# Designing a nanobody against ribosomal protein bS18

Our target is bS18, a protein of the bacterial small ribosomal subunit: MAFRNSRNQGKKKRGTKRIRRRKLCPFTSDPQLAEALNYKNPKLLRRFISERGRIIPRRISGVNTSYQRKLSREIKRARVLALVPFTTVKY

Our starting binder is a nanobody of 119 residues: QVQLVESGGGLVQAGGSLRLSCGASGTEIYDYDMGWYRQASGKQRELVASITFLGYPDYADSVKGRFTISRDNAKNTVYLQMNSLKPEDTAVYYCKATMKDPLGRYDYWGQGTQVTVSS

The predicted pose of the binder on its target:
């Protein structure tokens, strides 16, 4: 149920362009956030990890491909060093 | 401990503008979701605007197009630009910081700043 505006297109209006354009990647827009993106900062990394331990997908976070790759790499490093969890099963 | 201090409130005529600031101390806010709430006399506190740690804003219908939330992580500060103010915007405005991750959830509130809009 994410995009209810798609059905209005029976009319040739430019309404599709009213959907708010996605801002630049958060890490591109915020140098301080980008500097904090490393395995030594598990607090930030955990914000990108779901309850099940999966990395939040780009469509949710808005992270570009380059930074998504770095994010995944830093989380993997942090997991090896036991600074953030792997996938967990919640009971 | 985390402390939030609002400033920028005051008396303004209808149609005017104010910019509220929320300065944080005790932590860096770059990974907190931030929000502005308001409480008019005799009413329940309501969400006015929020902005995620990734920079995505959201607004209450009553303020869309008039208010703009923004964050400056380098200054550890969140702003609410309020334009085209109306008497019904009169309230105490509160800043809120939220951290939610797999380990828990933490909410922090400021003490509030009064905004009064005269007709």
């Amino acid at each position: 149920m994410a995009f209810r505006n798609s059905r209005n297109q029976g009319k040739k209006k430019r309404g599709t362009k009213r959907i708010r354009r996605r801002k630049l990647c958060p890490f591109t827009s915020d140098p301080q956030l980008a500097e904090a993106l490393n395995y030594k900062n598990p607090k930030l990394l955990r914000r990108f990890i779901s309850e099940r331990g999966r990395i939040i997908p780009r469509r949710i976070s808005g992270v570009n491909t380059s930074y998504q790759r770095k994010l995944s790499r830093e989380i993997k490093r942090a997991r090896v060093l036991a600074l953030v969890p792997f996938t967990t099963v919640k009971y | 401990q985390v402390q939030l201090v609002e400033s920028g409130g005051g008396l303004v005529q209808a149609g005017g503008s104010l910019r509220l600031s929320c300065g944080a101390s005790g932590t860096e806010i770059y990974d907190y979701d931030m929000g502005w709430y308001r409480q008019a006399s005799g009413k329940q506190r309501e969400l006015v605007a929020s902005i995620t740690f990734l920079g995505y804003p959201d607004y209450a219908d009553s303020v869309k197009g008039r208010f703009t939330i923004s964050r400056d992580n380098a200054k550890n500060t969140v702003y609410l630009q309020m334009n085209s103010l109306k008497p019904e915007d009169t309230a105490v405005y509160y800043c809120k910081a939220t951290m939610k991750d797999p380990l828990g959830r933490y909410d922090y509130w400021g003490q509030g700043t009064q905004v009064t809009v005269s007709s």

The site is largely helical. On the target, Pro26, Leu33, Ala36, Leu44 and Phe48 offer nonpolar surface, next to the positively charged Lys43, Arg46 and Arg47. The nanobody lays Tyr30 of CDR1 and Phe53 and Leu54 of CDR2 on the nonpolar part, while its Asp31, Asp33 and Asp101 form salt bridges with the basic residues. Numbering runs sequentially along each chain and follows no antibody scheme.

All the structures and effects on binding that we discuss come from computer prediction, with no laboratory measurement behind them. We compare each trial with the incumbent, the best design up to that point.

## Trial 1: K100E

We begin in CDR3 with K100E, and the result is a large predicted loss. The binder's Lys100 makes a backbone hydrogen bond to the target's Arg47, whereas the variant has no reliable pose to inspect. Glutamate offers the same backbone, so the old contact does not explain the loss.

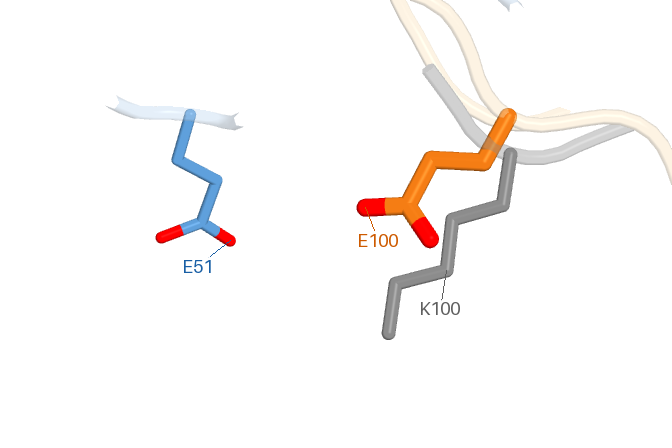
K100E laid onto the earlier design's pose near Glu51, with the old side chain in gray, the new one in orange and target residues in blue. Each close-up shows one of several predicted models, with close polar atoms joined by dashes; some don't hold up in repeat predictions, and the text doesn't count them.

## Trial 2: L54P

L54P, in CDR2, brings a large predicted loss. Leu54 rests against the target's Pro26, Phe48 and Ser61, and with proline the complex cannot be placed with confidence. Proline is shorter and constrains the backbone, so it may fail to fill the space that leucine occupies.

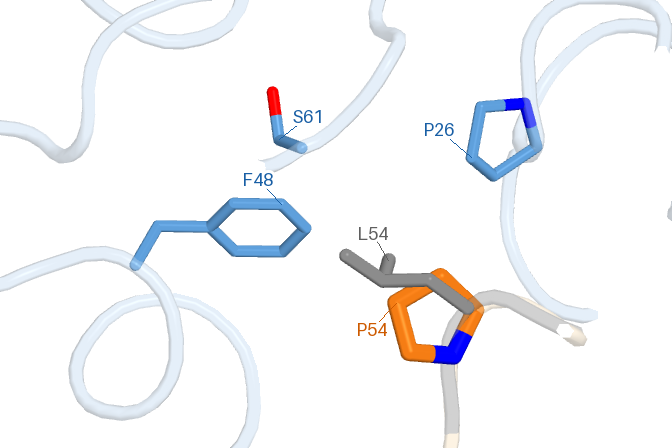
L54P laid onto the earlier design's pose, with the target's Pro26, Phe48 and Ser61.

## Trial 3: L54Y and Y56H

Pairing L54Y with Y56H also gives a large predicted loss. Besides replacing the leucine, we remove Tyr56, which lies against the target's Arg22 and Ser61 and hydrogen-bonds to the Ser61 backbone. No dependable pose emerges, and this trial cannot divide the blame between the changes.

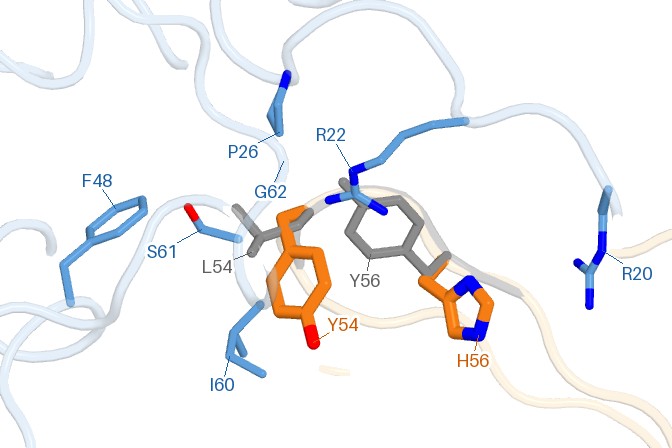
L54Y and Y56H laid onto the earlier design's pose, near the target's Arg22, Pro26, Phe48 and Ser61.

## Trial 4: E28K

With E28K, in CDR1, we get a large predicted gain. Glu28 only grazes the target's Gln32 and Lys43, and Lys28 makes no lasting contact. The binder's Tyr30 even gives up its packing on the target's Leu44. The contacts therefore leave this gain unexplained. The variant becomes the incumbent.

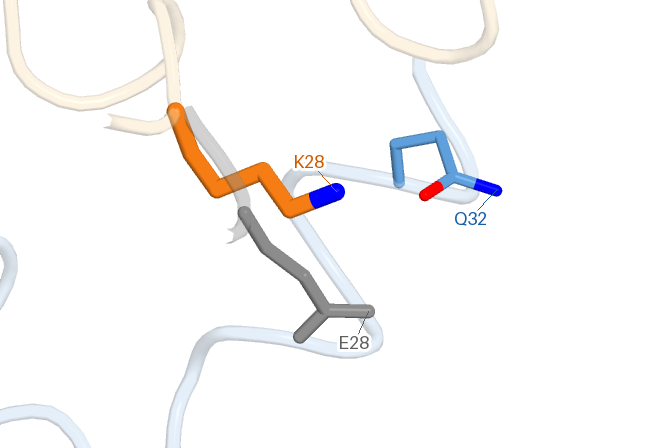
E28K and the target's Gln32.

## Trial 5: D31Y

A predicted gain follows from D31Y, also in CDR1. Asp31 packs against the target's Lys43 and Leu44, with a salt bridge to the first and a hydrogen bond to the backbone of the second. Tyr31 surrenders those polar links but keeps the packing and the backbone hydrogen bond to Arg47. It also reaches the target's Asn41, both packing and hydrogen-bonding there.

Notice the trade: a broad ring with a polar tip seems to be worth more here than a salt bridge. We carry Tyr31 forward alongside Lys28.

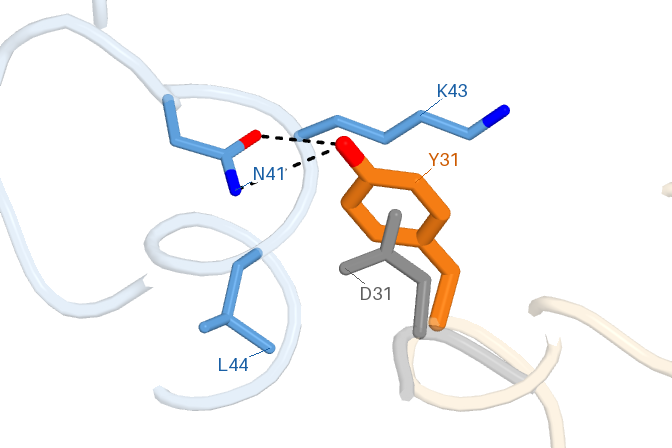
D31Y with the target's Asn41, Lys43 and Leu44.

## Trial 6: Y56R and K100E

Together, Y56R and K100E leave predicted binding essentially unchanged. In the incumbent, Tyr56 touches the target's Lys23 and hydrogen-bonds to the backbone of Ser61, while Arg56 bonds to the backbone of neighboring Ile60 instead. Glu100 preserves the backbone bond to Arg47, although it sits near the like-charged Glu51 of the target.

The outcome of trial 1 does not recur, so the effect of Glu100 apparently depends on the rest of the binder. The incumbent stays.

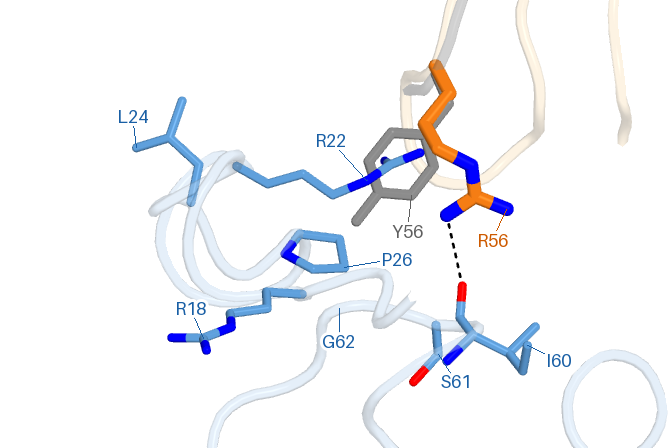
Y56R near the target's Arg22, Ile60, Ser61 and Gly62.

## Trial 7: Y30Q

Y30Q, in CDR1, produces a large predicted loss. Tyr30 covers the target's Leu33 and Ala36, but glutamine reaches only Leu33. The binder's Tyr32 also loses a hydrogen bond to the target's Lys43, though its Pro102 picks up contact with the target's Pro85. A flexible polar side chain is probably a poor substitute for a ring on this nonpolar helical surface.

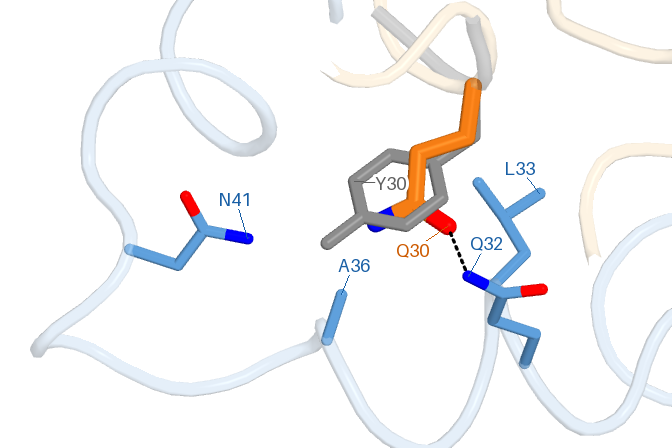
Y30Q with the target's Gln32, Leu33, Ala36 and Asn41.

## Trial 8: Y31R and T98Q

For Y31R combined with T98Q, the predicted loss is large. Arg31 still packs on the target's Lys43 and Leu44, but it abandons Asn41 and brings a positive charge close to Lys43. In CDR3, position 98 goes from brushing the target's Arg47 to packing on its Phe3.

The pose moves, and the binder's Tyr30 gains contacts with Asn41 and Leu44 while its Tyr32 and Met99 let go of Lys43. Charge repulsion is a plausible cause, although neither change is isolated.

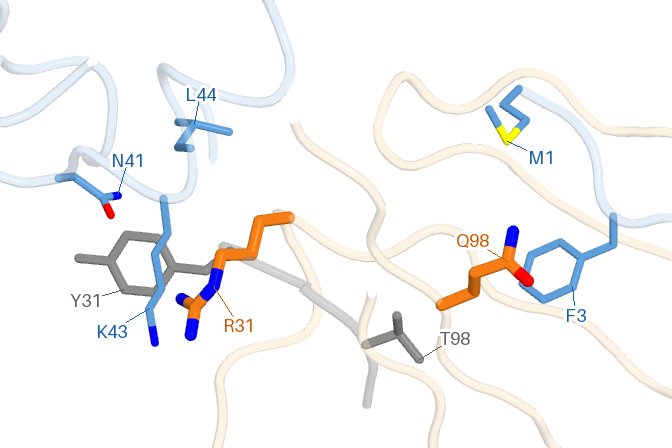
Y31R and T98Q with the target's Phe3, Asn41, Lys43 and Leu44.

## Trial 9: Y32E and M99E

Introducing glutamates through Y32E and M99E leads to a large predicted loss. Position 32 loses its hydrogen bond to the target's Lys43 and now merely skims Arg47. Glu99 forms a salt bridge with Lys43, but lacks methionine's packing on Arg47. The binder's Leu103 also comes away from the target's Arg46.

Lysine and arginine have long hydrocarbon stems, and the pair's result suggests that covering them can matter more than matching their charge.

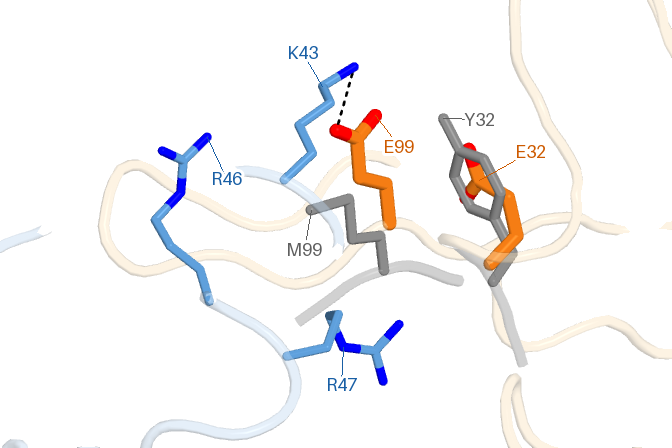
Y32E and M99E with the target's Lys43, Arg46 and Arg47.

## Trial 10: L54Y

Now L54Y comes alone, and it causes a large predicted loss. Tyrosine keeps contact with the target's Phe48 and Ser61 but exchanges Pro26 for Ile60. The binder shifts, and its Phe53 leaves the target's Leu44. The ring is probably a poor fit for the space that holds leucine, which may also account for trial 3.

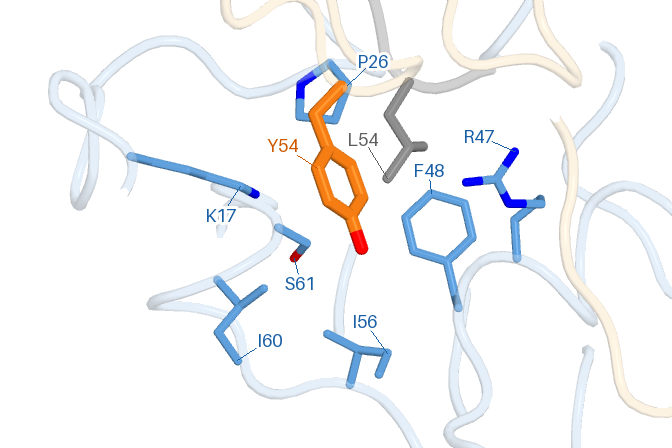
L54Y with the target's Pro26, Phe48, Ile60 and Ser61.

## Trial 11: L103I

Predicted binding holds level with L103I, in CDR3. Both isomers pack against the target's Arg46, and elsewhere the binder's Tyr56 adds contact with the target's Arg22. The branching of this side chain seems to matter little, and we keep the incumbent.

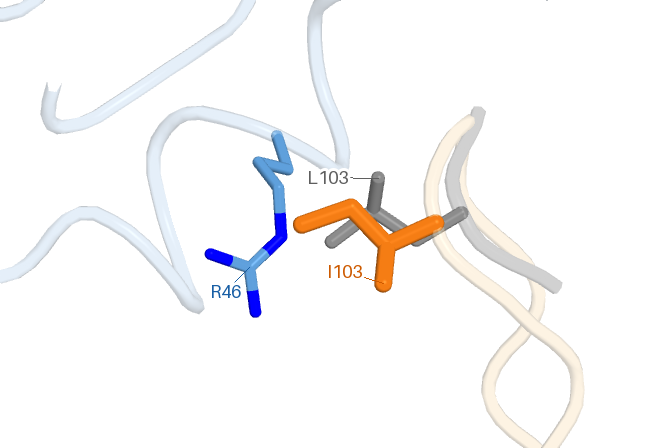
L103I and the target's Arg46.

## Trial 12: L54D and T98V

L54D with T98V gives a predicted loss. Asp54 trades leucine's packing for a salt bridge with the target's Lys23, and Val98 settles against the target's Ala2 and Phe3. In the altered pose, the binder's Asp33, Tyr37 and Leu47 also meet Phe3.

Meanwhile, the binder's Phe53 loses Leu44, and its Tyr56 and Lys100 lose their hydrogen bonds to Ser61 and Arg47. New contacts at the target's N-terminus apparently do not make up for disturbing the main site, though we cannot separate the two changes.

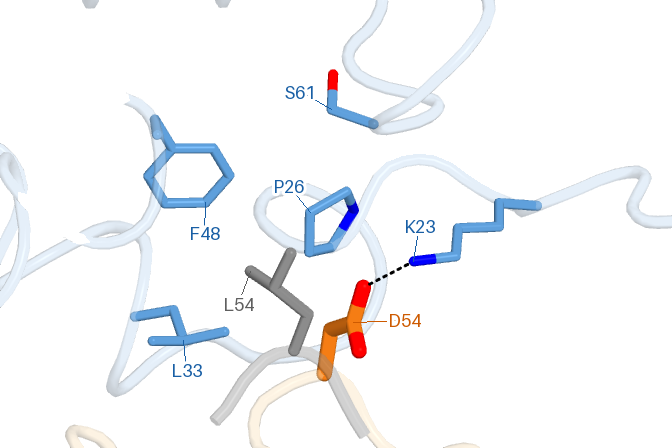
L54D with the target's Lys23, Pro26, Phe48 and Ser61.

## Trial 13: T27G and Y31G

The CDR1 changes T27G and Y31G yield a large predicted loss. Thr27 has only a glancing contact with the target's Lys43 to lose. Gly31 keeps the backbone bond to Arg47 but forfeits tyrosine's contacts with Asn41, Lys43 and Leu44. Hydrogen bonds from the binder's Tyr32 and Tyr56 disappear too. The missing ring is the likelier cause, though the glycines may also loosen the loop.

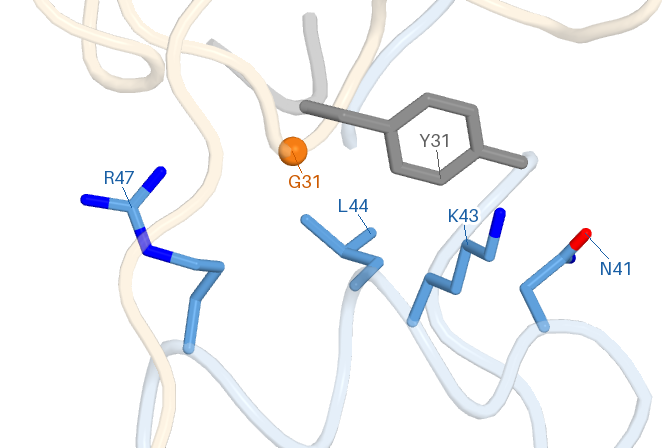
Y31G with the target's Asn41, Lys43, Leu44 and Arg47.

## Trial 14: S50Y and P57L

Changing CDR2 with S50Y and P57L results in a predicted loss. Neither original residue has a stable contact with the target, nor does Tyr50, and Leu57 just brushes the target's Arg21. Yet the binder's Phe53 loses Leu44, and its Tyr56 moves its hydrogen bond from the backbone of Ser61 to that of Ile60. These positions may act indirectly, by shaping the loop.

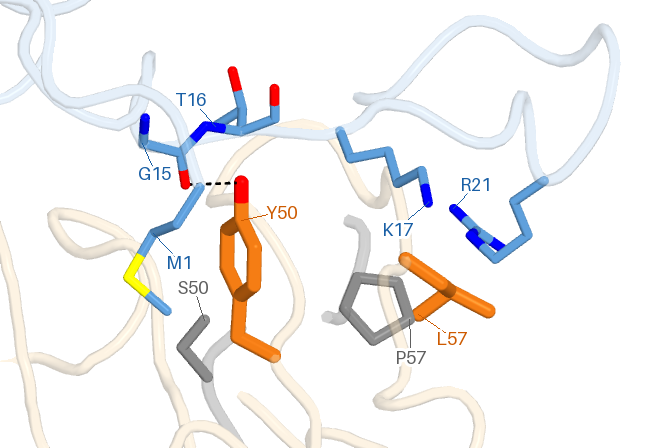
S50Y and P57L with target residues including Lys17 and Arg21.

## Trial 15: L103G

L103G makes no appreciable difference to predicted binding. Glycine drops the packing on the target's Arg46, and the pose shifts. Taken with trial 11, this suggests that Leu103 touches the target without contributing much. The incumbent remains.

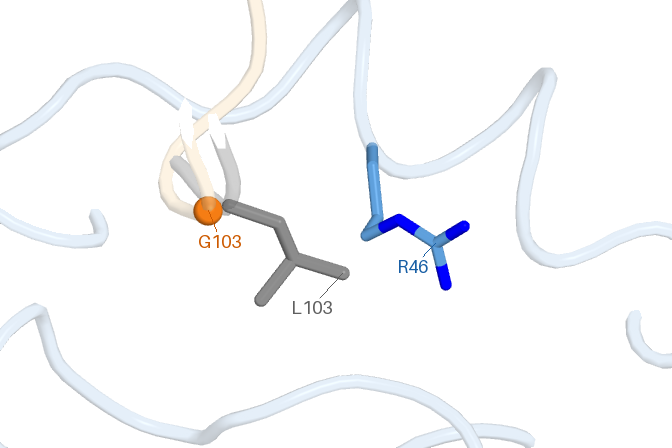
L103G and the target's Arg46.

## Trial 16: K100E and Y106W

Combining K100E with Y106W, both in CDR3, delivers a predicted gain. Glu100 retains the backbone bond to the target's Arg47, and neither tyrosine nor tryptophan at 106 makes sustained contact with the target. The contacts do not account for the gain, and neither change can claim it alone. Both enter the incumbent.

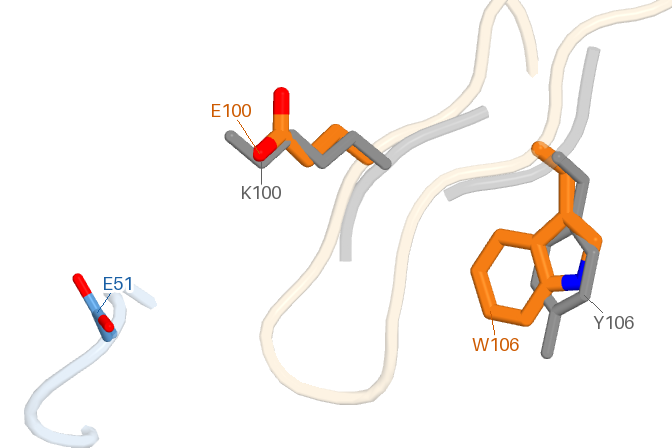
K100E and Y106W with the target's Glu51.

## The resulting design

The best design overall carries E28K, D31Y, K100E and Y106W. It shows a large predicted gain over the start, and its interface is modelled with confidence.

Its sequence is: QVQLVESGGGLVQAGGSLRLSCGASGTKIYYYDMGWYRQASGKQRELVASITFLGYPDYADSVKGRFTISRDNAKNTVYLQMNSLKPEDTAVYYCKATMEDPLGRWDYWGQGTQVTVSS

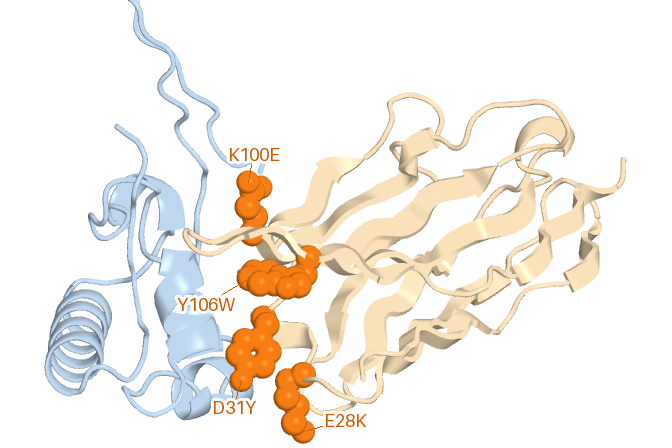
The final complex, with the target in pale blue, the binder in pale orange and side chains that differ from the start as orange spheres.

## What this target wants

The predictions favor tyrosines at binder positions 30 and 31, one covering the target's Leu33 and Ala36, the other spanning Asn41, Lys43 and Leu44. In CDR2 they favor leucine at 54, against the target's Pro26 and Phe48, beside a Phe53 that stays on Leu44.

Around the target's basic residues, the favored design mixes packing with polar bonds. The binder's Tyr32 and Met99 engage Lys43, while Asp33 and Asp101, never varied here, pair with Arg47 and Arg46. Position 100 bonds through its backbone, and 103 is tolerant. Lys28 and the Glu100–Trp106 pair are favored for reasons the contacts do not reveal.

The predictions argue against glutamine at 30 and against proline, tyrosine or aspartate at 54. Designs with arginine or glycine at 31, glutamates at 32 and 99, or bulkier residues at 50 and 57 also fare worse, though these were tried only in pairs. Above all, they caution against giving up well-fitted packing for a salt bridge simply because the target is positively charged.